The target, a nitroreductase family protein from Eubacteriales: MDAISCIEERQSVRKFLSKPIDRDLITKLVDLAGQIPSWKNAQPTRYAAIDSREILDRLAEEATPDFNSRVLRGAHAAVAVTAVKKRSGFERDGSPSTKYGDGYTFFDCGVSCQTFCLAAKDHGIGTVILGVFDIDKASAILNVPPEEELIALIALGYPDGETPKVKKKDHEKLLRWL

The starting design, a 66-residue minibinder: SNSSPEAQEVRQEIIDMAEELKGKKLTRVLIHLREMLIAALRNEDFEEYAPEYRELLPFIRRKLAQ

Predicted starting complex, target first:
């Protein structure tokens, strides 16, 4: 699909069919998400793909509130998005490059997450980015390396039905000229 | 719609939980969850999100029990 259609049609999908997603397809989505620009091309984002029902159910039971637990229990797969610490927004000696500290690390991961979601939409896969979870428990369940920080979980699967469009602000609210 | 009376009940439940947490030694996770409750009370669109905010309460209860 073209870029504009993909941007306009992508929605946060929270209900999924039981149809499995091929691992080769998830691999392709990660490669596409890897095309993002990043701070000095630091490429801090890492992906842990999860299609183990046992691991997904553990995350749902132990690490998420009910509104996210339901999503994980219904999802075929998830991708944990982590970032390598002290890369984006940092000097080679580990000192912050800006007053934002690790803010550009989160910025780069946000670009990565949305690019992943657009690539998934183009392949008929629904996604939702989950930001509310027990980061310590989720990191332990997923064996996140100590040099990385868990930023988000992306639940994914083939959509079960339609997702209503969410009203968005337009340029009258979002844009000002100088 | 009955969402407005229900939203007021959720608001009070959130206030009560935030007050209960105030007097406790909190883990990093619980500190962040309490901050989310306080932020929710300031959301101009609280009524739209009230069902979701209510579901943070049992999650917090589970974390307190651990």
């Amino acid at each position: 699909m073209d870029a504009i259609s993909c941007i306009e049609e992508r929605q946060s999908v929270r209900k999924f069919l039981s149809k499995p997603i091929d691992r080769d397809l998830i691999t392709k989505l990660v490669d596409l998400a890897g095309q993002i620009p990043s701070w000095k091309n630091a490429q801090p984002t890492r992906y842990a793909a999860i299609d183990s029902r046992e691991i997904l159910d553990r995350l749902a039971e132990e690490a998420t509130p009910d509104f996210n637990s339901r999503v994980l229990r219904g999802a075929h797969a998830a991708v944990a998005v982590t970032a390598v610490k002290k890369r984006s927004g940092f000097e080679r000696d580990g000192s912050p490059s800006t007053k934002y500290g690790d803010g550009y690390t989160f910025f780069d991961c946000g670009v990565s997450c949305q690019t992943f979601c657009l690539a998934a939409k183009d392949h008929g896969i629904g996604t939702v980015i989950l930001g509310v979870f027990d980061i310590d428990k989720a990191s332990a369940i997923l064996n996140v390396p100590p040099e990385e920080e868990l930023i988000a979980l992306i639940a994914l699967g083939y959509p079960d039905g339609e997702t209503p469009k969410v009203k968005k602000k337009d340029h009258e609210k979002l844009l000002r000229w100088l | 719609s009955n969402s407005s009376p229900e939203a007021q009940e959720v608001r009070q439940e959130i206030i009560d939980m935030a007050e209960e947490l105030k007097g406790k030694k909190l883990t990093r996770v619980l500190i962040h969850l309490r901050e989310m409750l306080i932020a929710a009370l300031r959301n101009e669109d609280f009524e739209e999100y009230a069902p979701e905010y209510r579901e943070l309460l049992p999650f917090i209860r589970r974390k307190l029990a651990q």

The site spanned two stretches of the target. The binder's third helix lay along Glu62 to Arg70, where Pro65 and Phe67 offered nonpolar surface, while its second helix met Val132 and the acidic pair Asp134 and Asp136. All structures and binding effects here, however plausible, were computed rather than measured.

## Round 1: Positions 28, 52, 59 and 62

When Arg28 to Leu, Glu52 to Asn, Phe59 to Leu and Arg62 to His went into the binder, predicted affinity fell. No reliable complex emerged. Losing Arg28's salt bridge to the target's Asp136 may have hurt, as may shrinking Phe59, which had covered the target's Ala63, Thr64, Pro65 and Asp134. The starting design stayed.

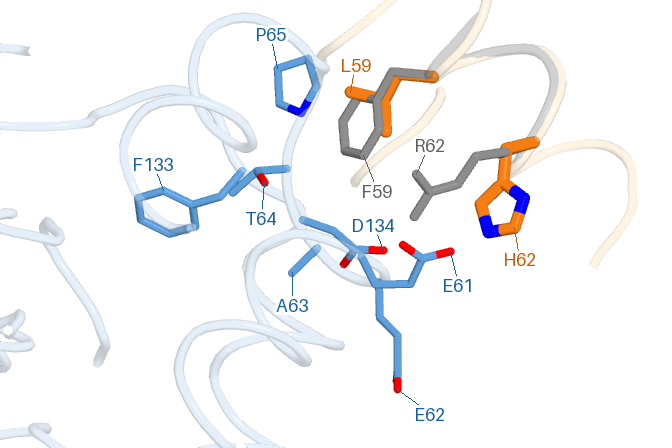
Phe59 to Leu and Arg62 to His, overlaid on the earlier pose near the target's Glu61 to Pro65, with old side chains gray, new ones orange and target residues blue. The close-ups each come from a single predicted structure, whose polar contacts are dashed; the text follows the consensus of the predictions, so the two can differ.

## Round 2: Positions 18, 29, 36 and 51

With Ala18 to Ile, Val29 to Thr, Met36 to Val and Pro51 to Lys, predicted binding went up sharply. Val29 had simply rested against the target's Asp134. Threonine, similar in shape but carrying a hydroxyl, kept that contact and hydrogen-bonded to Asp134, Asp136 and the backbone of Ile135 and Asp136.

The binder's Arg28 and His32 also settled against Ile135, and His32 bonded to the target's Gly131 backbone. Val36 touched the target's Val132 as methionine had, while positions 18 and 51 made no lasting contact. Thr29 looked the likeliest contributor, though it was not tested alone. All four changes were kept.

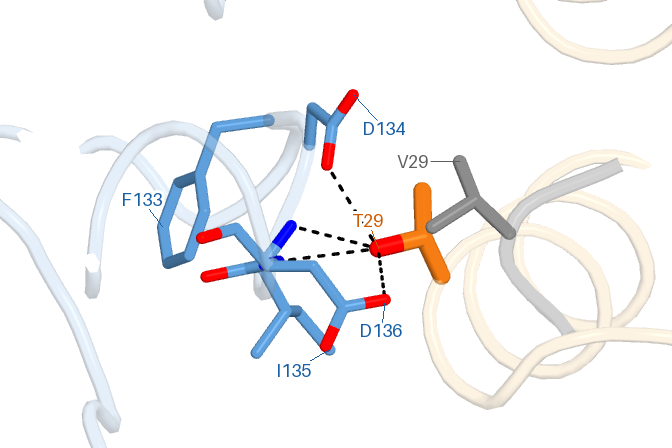
Val29 to Thr beside the target's Phe133 to Asp136.

## Round 3: Positions 28, 42, 51 and 63

Introducing Arg28 to Asn, Arg42 to Gln, Lys51 to Glu and Lys63 to Ile gave no real shift in predicted binding. Asn28 only grazed the target's Ile135 and Asp136, and Ile63 leaned on Asp134 without lysine's charge. Two salt bridges thus went at no apparent net cost, but the round 2 design stayed.

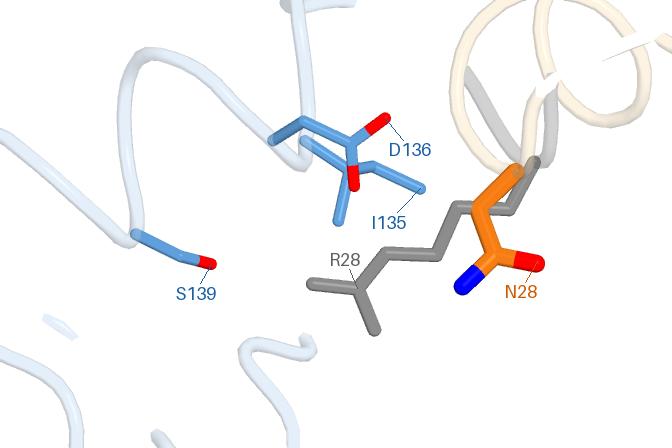
Arg28 to Asn near the target's Ile135, Asp136 and Ser139.

## Round 4: Positions 33 and 63

The variant with Leu33 to Val and Lys63 to His, modelled with the target, seemed a much weaker binder. His63 traded lysine's salt bridge with the target's Asp134 for a hydrogen bond and lost the bond to Glu62's backbone. Val33, like leucine, hardly reached the target. Perhaps more telling, the binder's Thr29 lost its bonds to Asp136. Neither change was kept.

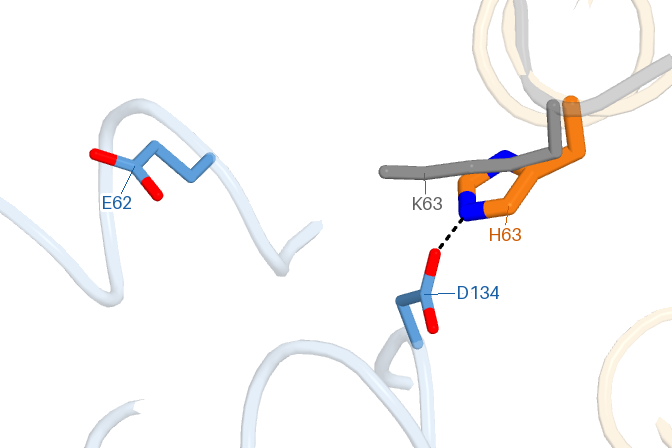
Lys63 to His with the target's Glu62 and Asp134.

## Round 5: Positions 33, 52, 56 and 59

When the binder took Leu33 to Phe, Glu52 to Arg, Leu56 to Gln and Phe59 to Tyr, predicted affinity dropped steeply. Its placement became uncertain, and the set was discarded. Leu56 and Phe59 had both pressed on the target's Pro65, which may suit polar groups poorly.

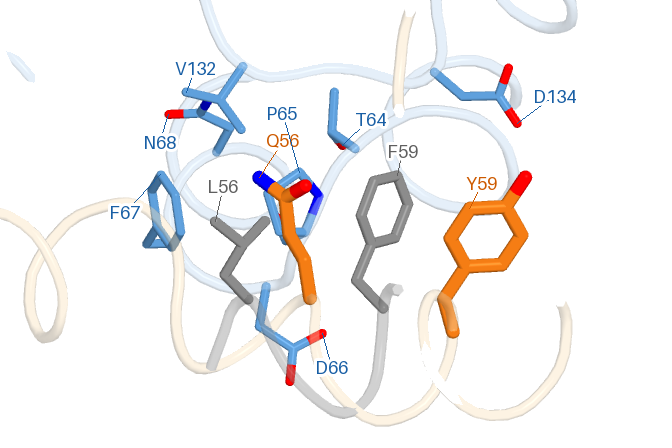
Phe59 to Tyr and Leu56 to Gln, overlaid on the earlier pose near the target's Thr64 to Asn68.

## Round 6: Positions 29 and 63

With Thr29 to Val and Lys63 to Leu, predicted binding went far down. No dependable pose remained, and both changes were dropped. Valine lacks the hydroxyl that had engaged the target's Asp134 and Asp136, and leucine cannot form a salt bridge, so the acidic pair probably lost too many polar partners at once.

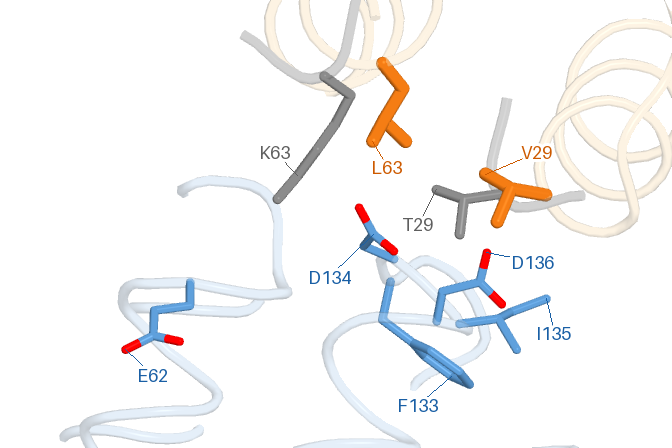
Thr29 to Val and Lys63 to Leu with the target's Glu62 and Phe133 to Asp136.

## Round 7: Positions 28, 44, 55 and 59

Introducing Arg28 to Lys, Glu44 to Asn, Glu55 to Asp and Phe59 to Gly brought a large decline in predicted binding. The complex could not be modelled with confidence, and nothing carried forward. Glycine removed the ring that had touched five target residues, while Glu44 and Glu55 had formed salt bridges with the target's Lys169 and Arg70, respectively.

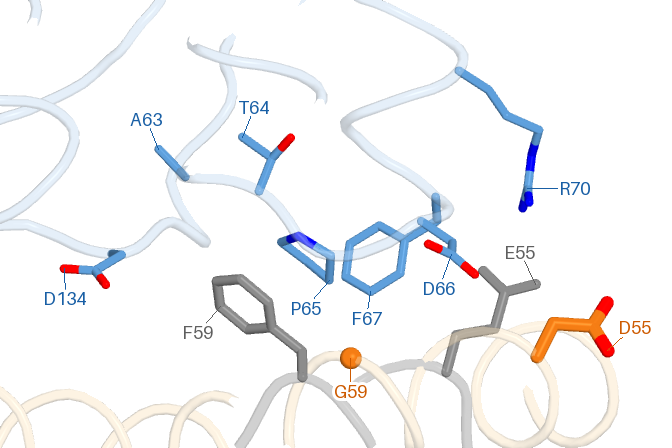
Phe59 to Gly and Glu55 to Asp, overlaid on the earlier pose near the target's Ala63 to Phe67 and Arg70.

## Round 8: Positions 29, 52, 59 and 63

Carrying Thr29 to Leu, Glu52 to Met, Phe59 to Tyr and Lys63 to Asp, the binder looked far weaker in the model. It found no convincing pose and was set aside. Leucine could not replace threonine's hydroxyl, and Asp63 would have put a negative charge beside the target's Asp134, plausibly repelling it.

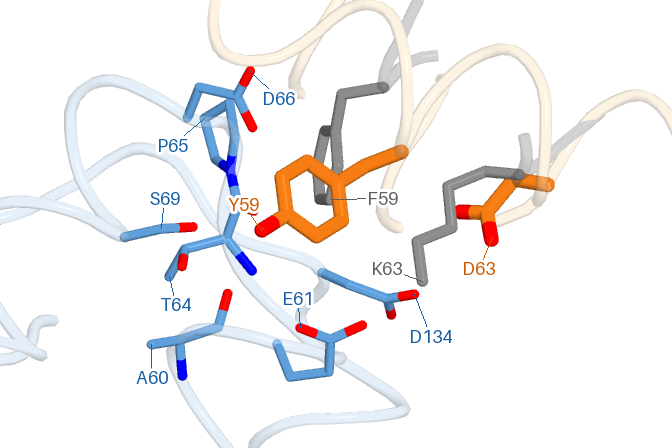
Phe59 to Tyr and Lys63 to Asp, overlaid on the earlier pose near the target's Thr64 to Asp66 and Asp134.

## Round 9: Positions 42 and 63

When Arg42 to Gln and Lys63 to Ile went in, predicted affinity rose. Position 42 had no lasting target contact either way. Ile63 still rested on the target's Asp134 but gave up lysine's salt bridge and its bond to Glu62's backbone. The binder's Leu56 regained a contact with the target's Phe67, though the contacts do not fully explain the gain. This became the best design so far.

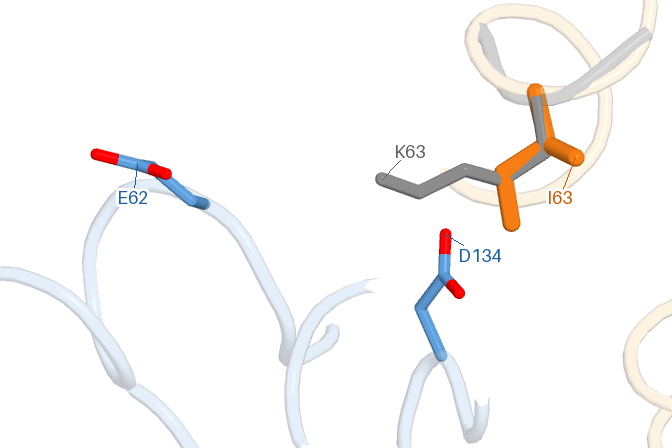
Lys63 to Ile with the target's Glu62 and Asp134.

## Round 10: Positions 28, 44, 55 and 59

With Arg28 to Lys, Glu44 to Asp, Glu55 to Asp and Phe59 to Leu, predicted binding went down heavily. No trustworthy pose emerged, and the round 9 design stayed. Every charge was preserved, which suggested that reach and shape mattered: aspartate is a carbon shorter than glutamate, and leucine lacks phenylalanine's broad face.

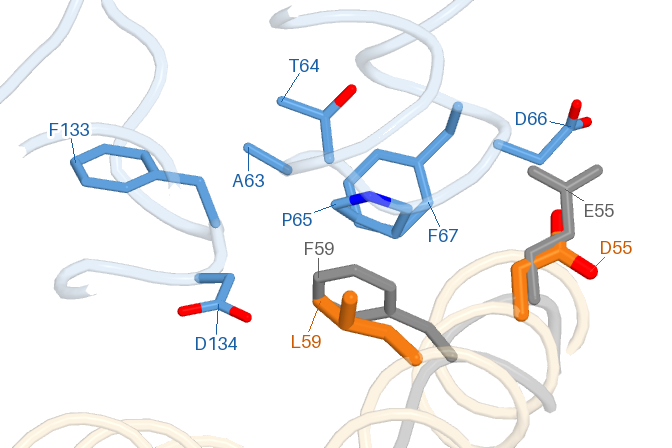
Phe59 to Leu and Glu55 to Asp with the target's Ala63 to Phe67, Phe133 and Asp134.

## Round 11: Positions 8, 26, 28 and 58

Introducing Gln8 to Lys, Leu26 to Gln, Arg28 to Asn and Pro58 to Ala improved predicted binding. Only position 28 touched the target steadily. Arginine's salt bridge to Asp136 and contact with Ile135 gave way to hydrogen bonds to Asp136 from asparagine's side chain and backbone. The binder's Thr29 added a backbone bond there too, although Leu56 slipped off the target's Pro65 and Phe67.

Asn28 had made no such bonds in round 3, so context probably mattered; replacing Pro58, for instance, may have steadied the third helix. All four changes were kept.

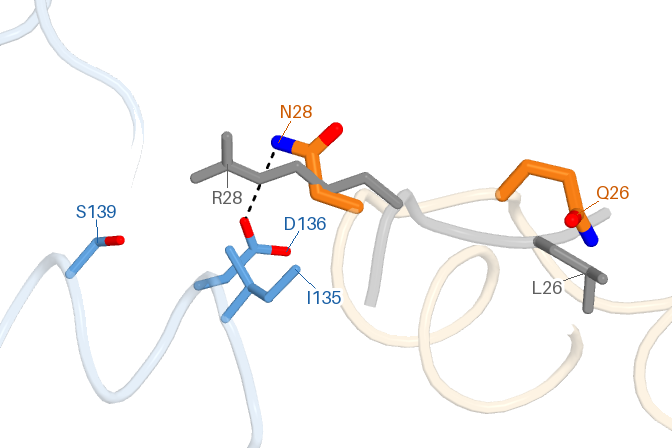
Arg28 to Asn and Leu26 to Gln near the target's Ile135, Asp136 and Ser139.

## Round 12: Positions 3 and 50

The variant with Ser3 to Glu and Ala50 to Val seemed no different as a binder when modelled. Neither position held a target contact before or after, and the round 11 design stayed.

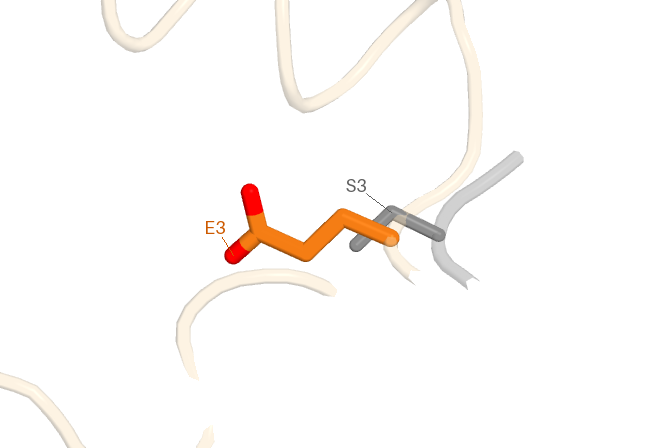
Ser3 to Glu, with no target residue close enough to draw.

## Round 13: Positions 27, 28, 32 and 59

When Thr27 to Leu, Asn28 to Gln, His32 to Tyr and Phe59 to Met entered the binder, predicted affinity plunged. The pose became unreliable, and the set was dropped. Longer glutamine and bulkier tyrosine may have disturbed the bonds to the target's Asp136 and Gly131, while flexible methionine may have been a poor substitute for the ring.

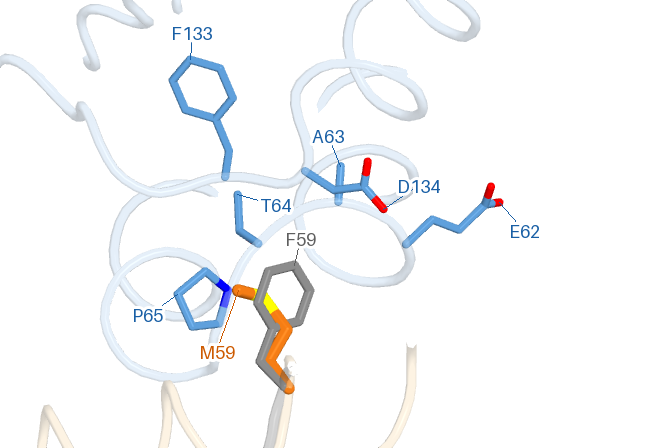
Phe59 to Met, overlaid on the earlier pose near the target's Glu62 to Pro65, Phe133 and Asp134.

## Round 14: Positions 28, 52, 55 and 62

With Asn28 to Pro, Glu52 to Lys, Glu55 to Asp and Arg62 to Gln, predicted binding went down sharply. Proline, lacking a hydrogen-bond donor, merely touched the target's Asp136. Asp55 lost the salt bridge to Arg70 and the bond to Phe67's backbone, yet stayed near the like-charged Asp66. Lys52 still lay against Phe67, and position 62 lost only glancing contacts, so the broken polar links were the likelier cause. None of these changes was kept.

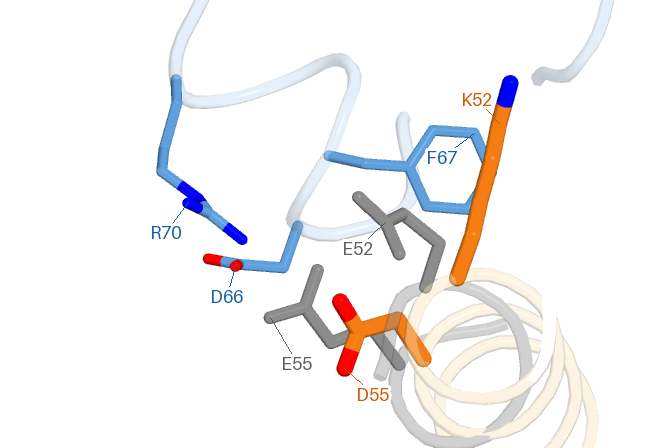
Glu55 to Asp and Glu52 to Lys with the target's Asp66, Phe67 and Arg70.

## Round 15: Positions 28, 33, 55 and 62

Introducing Asn28 to Asp, Leu33 to Glu, Glu55 to Lys and Arg62 to Lys produced a steep decline in predicted binding. No credible pose remained, and the set was discarded. Asp28 would have faced the target's Asp136 and Lys55 its Arg70, probably turning two attractions into repulsions.

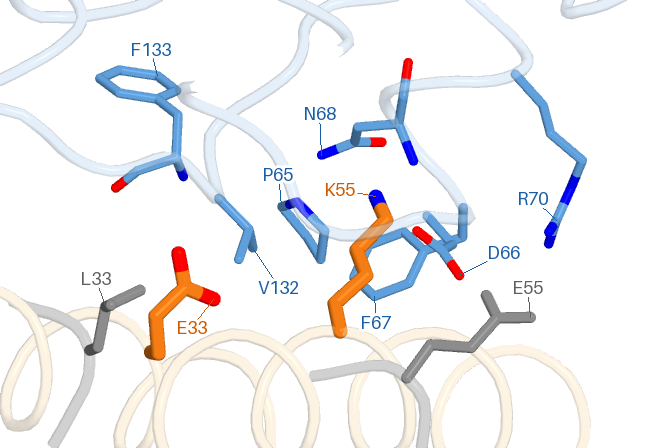
Glu55 to Lys and Leu33 to Glu, overlaid on the earlier pose near the target's Pro65 to Asn68, Arg70, Val132 and Phe133.

## What this target wants

The best design overall came from round 11 and combined the changes of rounds 2, 9 and 11. It had a confidently modelled interface and was predicted to bind far better than the start.

Its sequence: SNSSPEAKEVRQEIIDMIEELKGKKQTNTLIHLREVLIAALQNEDFEEYAKEYRELLAFIRRILAQ

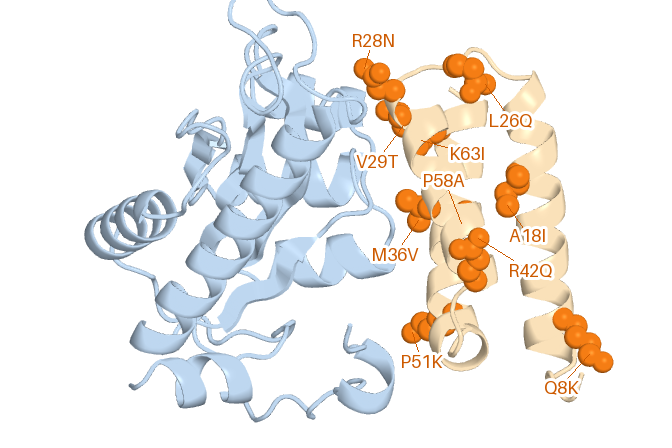
The whole final complex, with the target pale blue, the binder pale orange and side chains that differ from the start as orange spheres.

The predictions favored small, neutral hydrogen-bond donors facing the target's Asp134 and Asp136: Thr29 and, in the final context, Asn28. Beside them, the binder's His32 bonded to the target's Gly131 backbone, Val36 covered Val132, and nonpolar Ile63 sufficed against Asp134.

On the third helix, they favored Phe59 across the target's Ala63 to Pro65, Phe133 and Asp134, and a Glu55 long enough to reach Arg70 and the Phe67 backbone. The binder's Glu52 rested on Phe67, and its Glu44 paired with the target's Lys169. Every variant that replaced Phe59, Glu55 or an established Thr29 was predicted to bind worse, though always alongside other changes. On that evidence, avoid replacing the ring, shortening or reversing that glutamate, removing the threonine hydroxyl, or pointing more acids at the target's aspartate pair.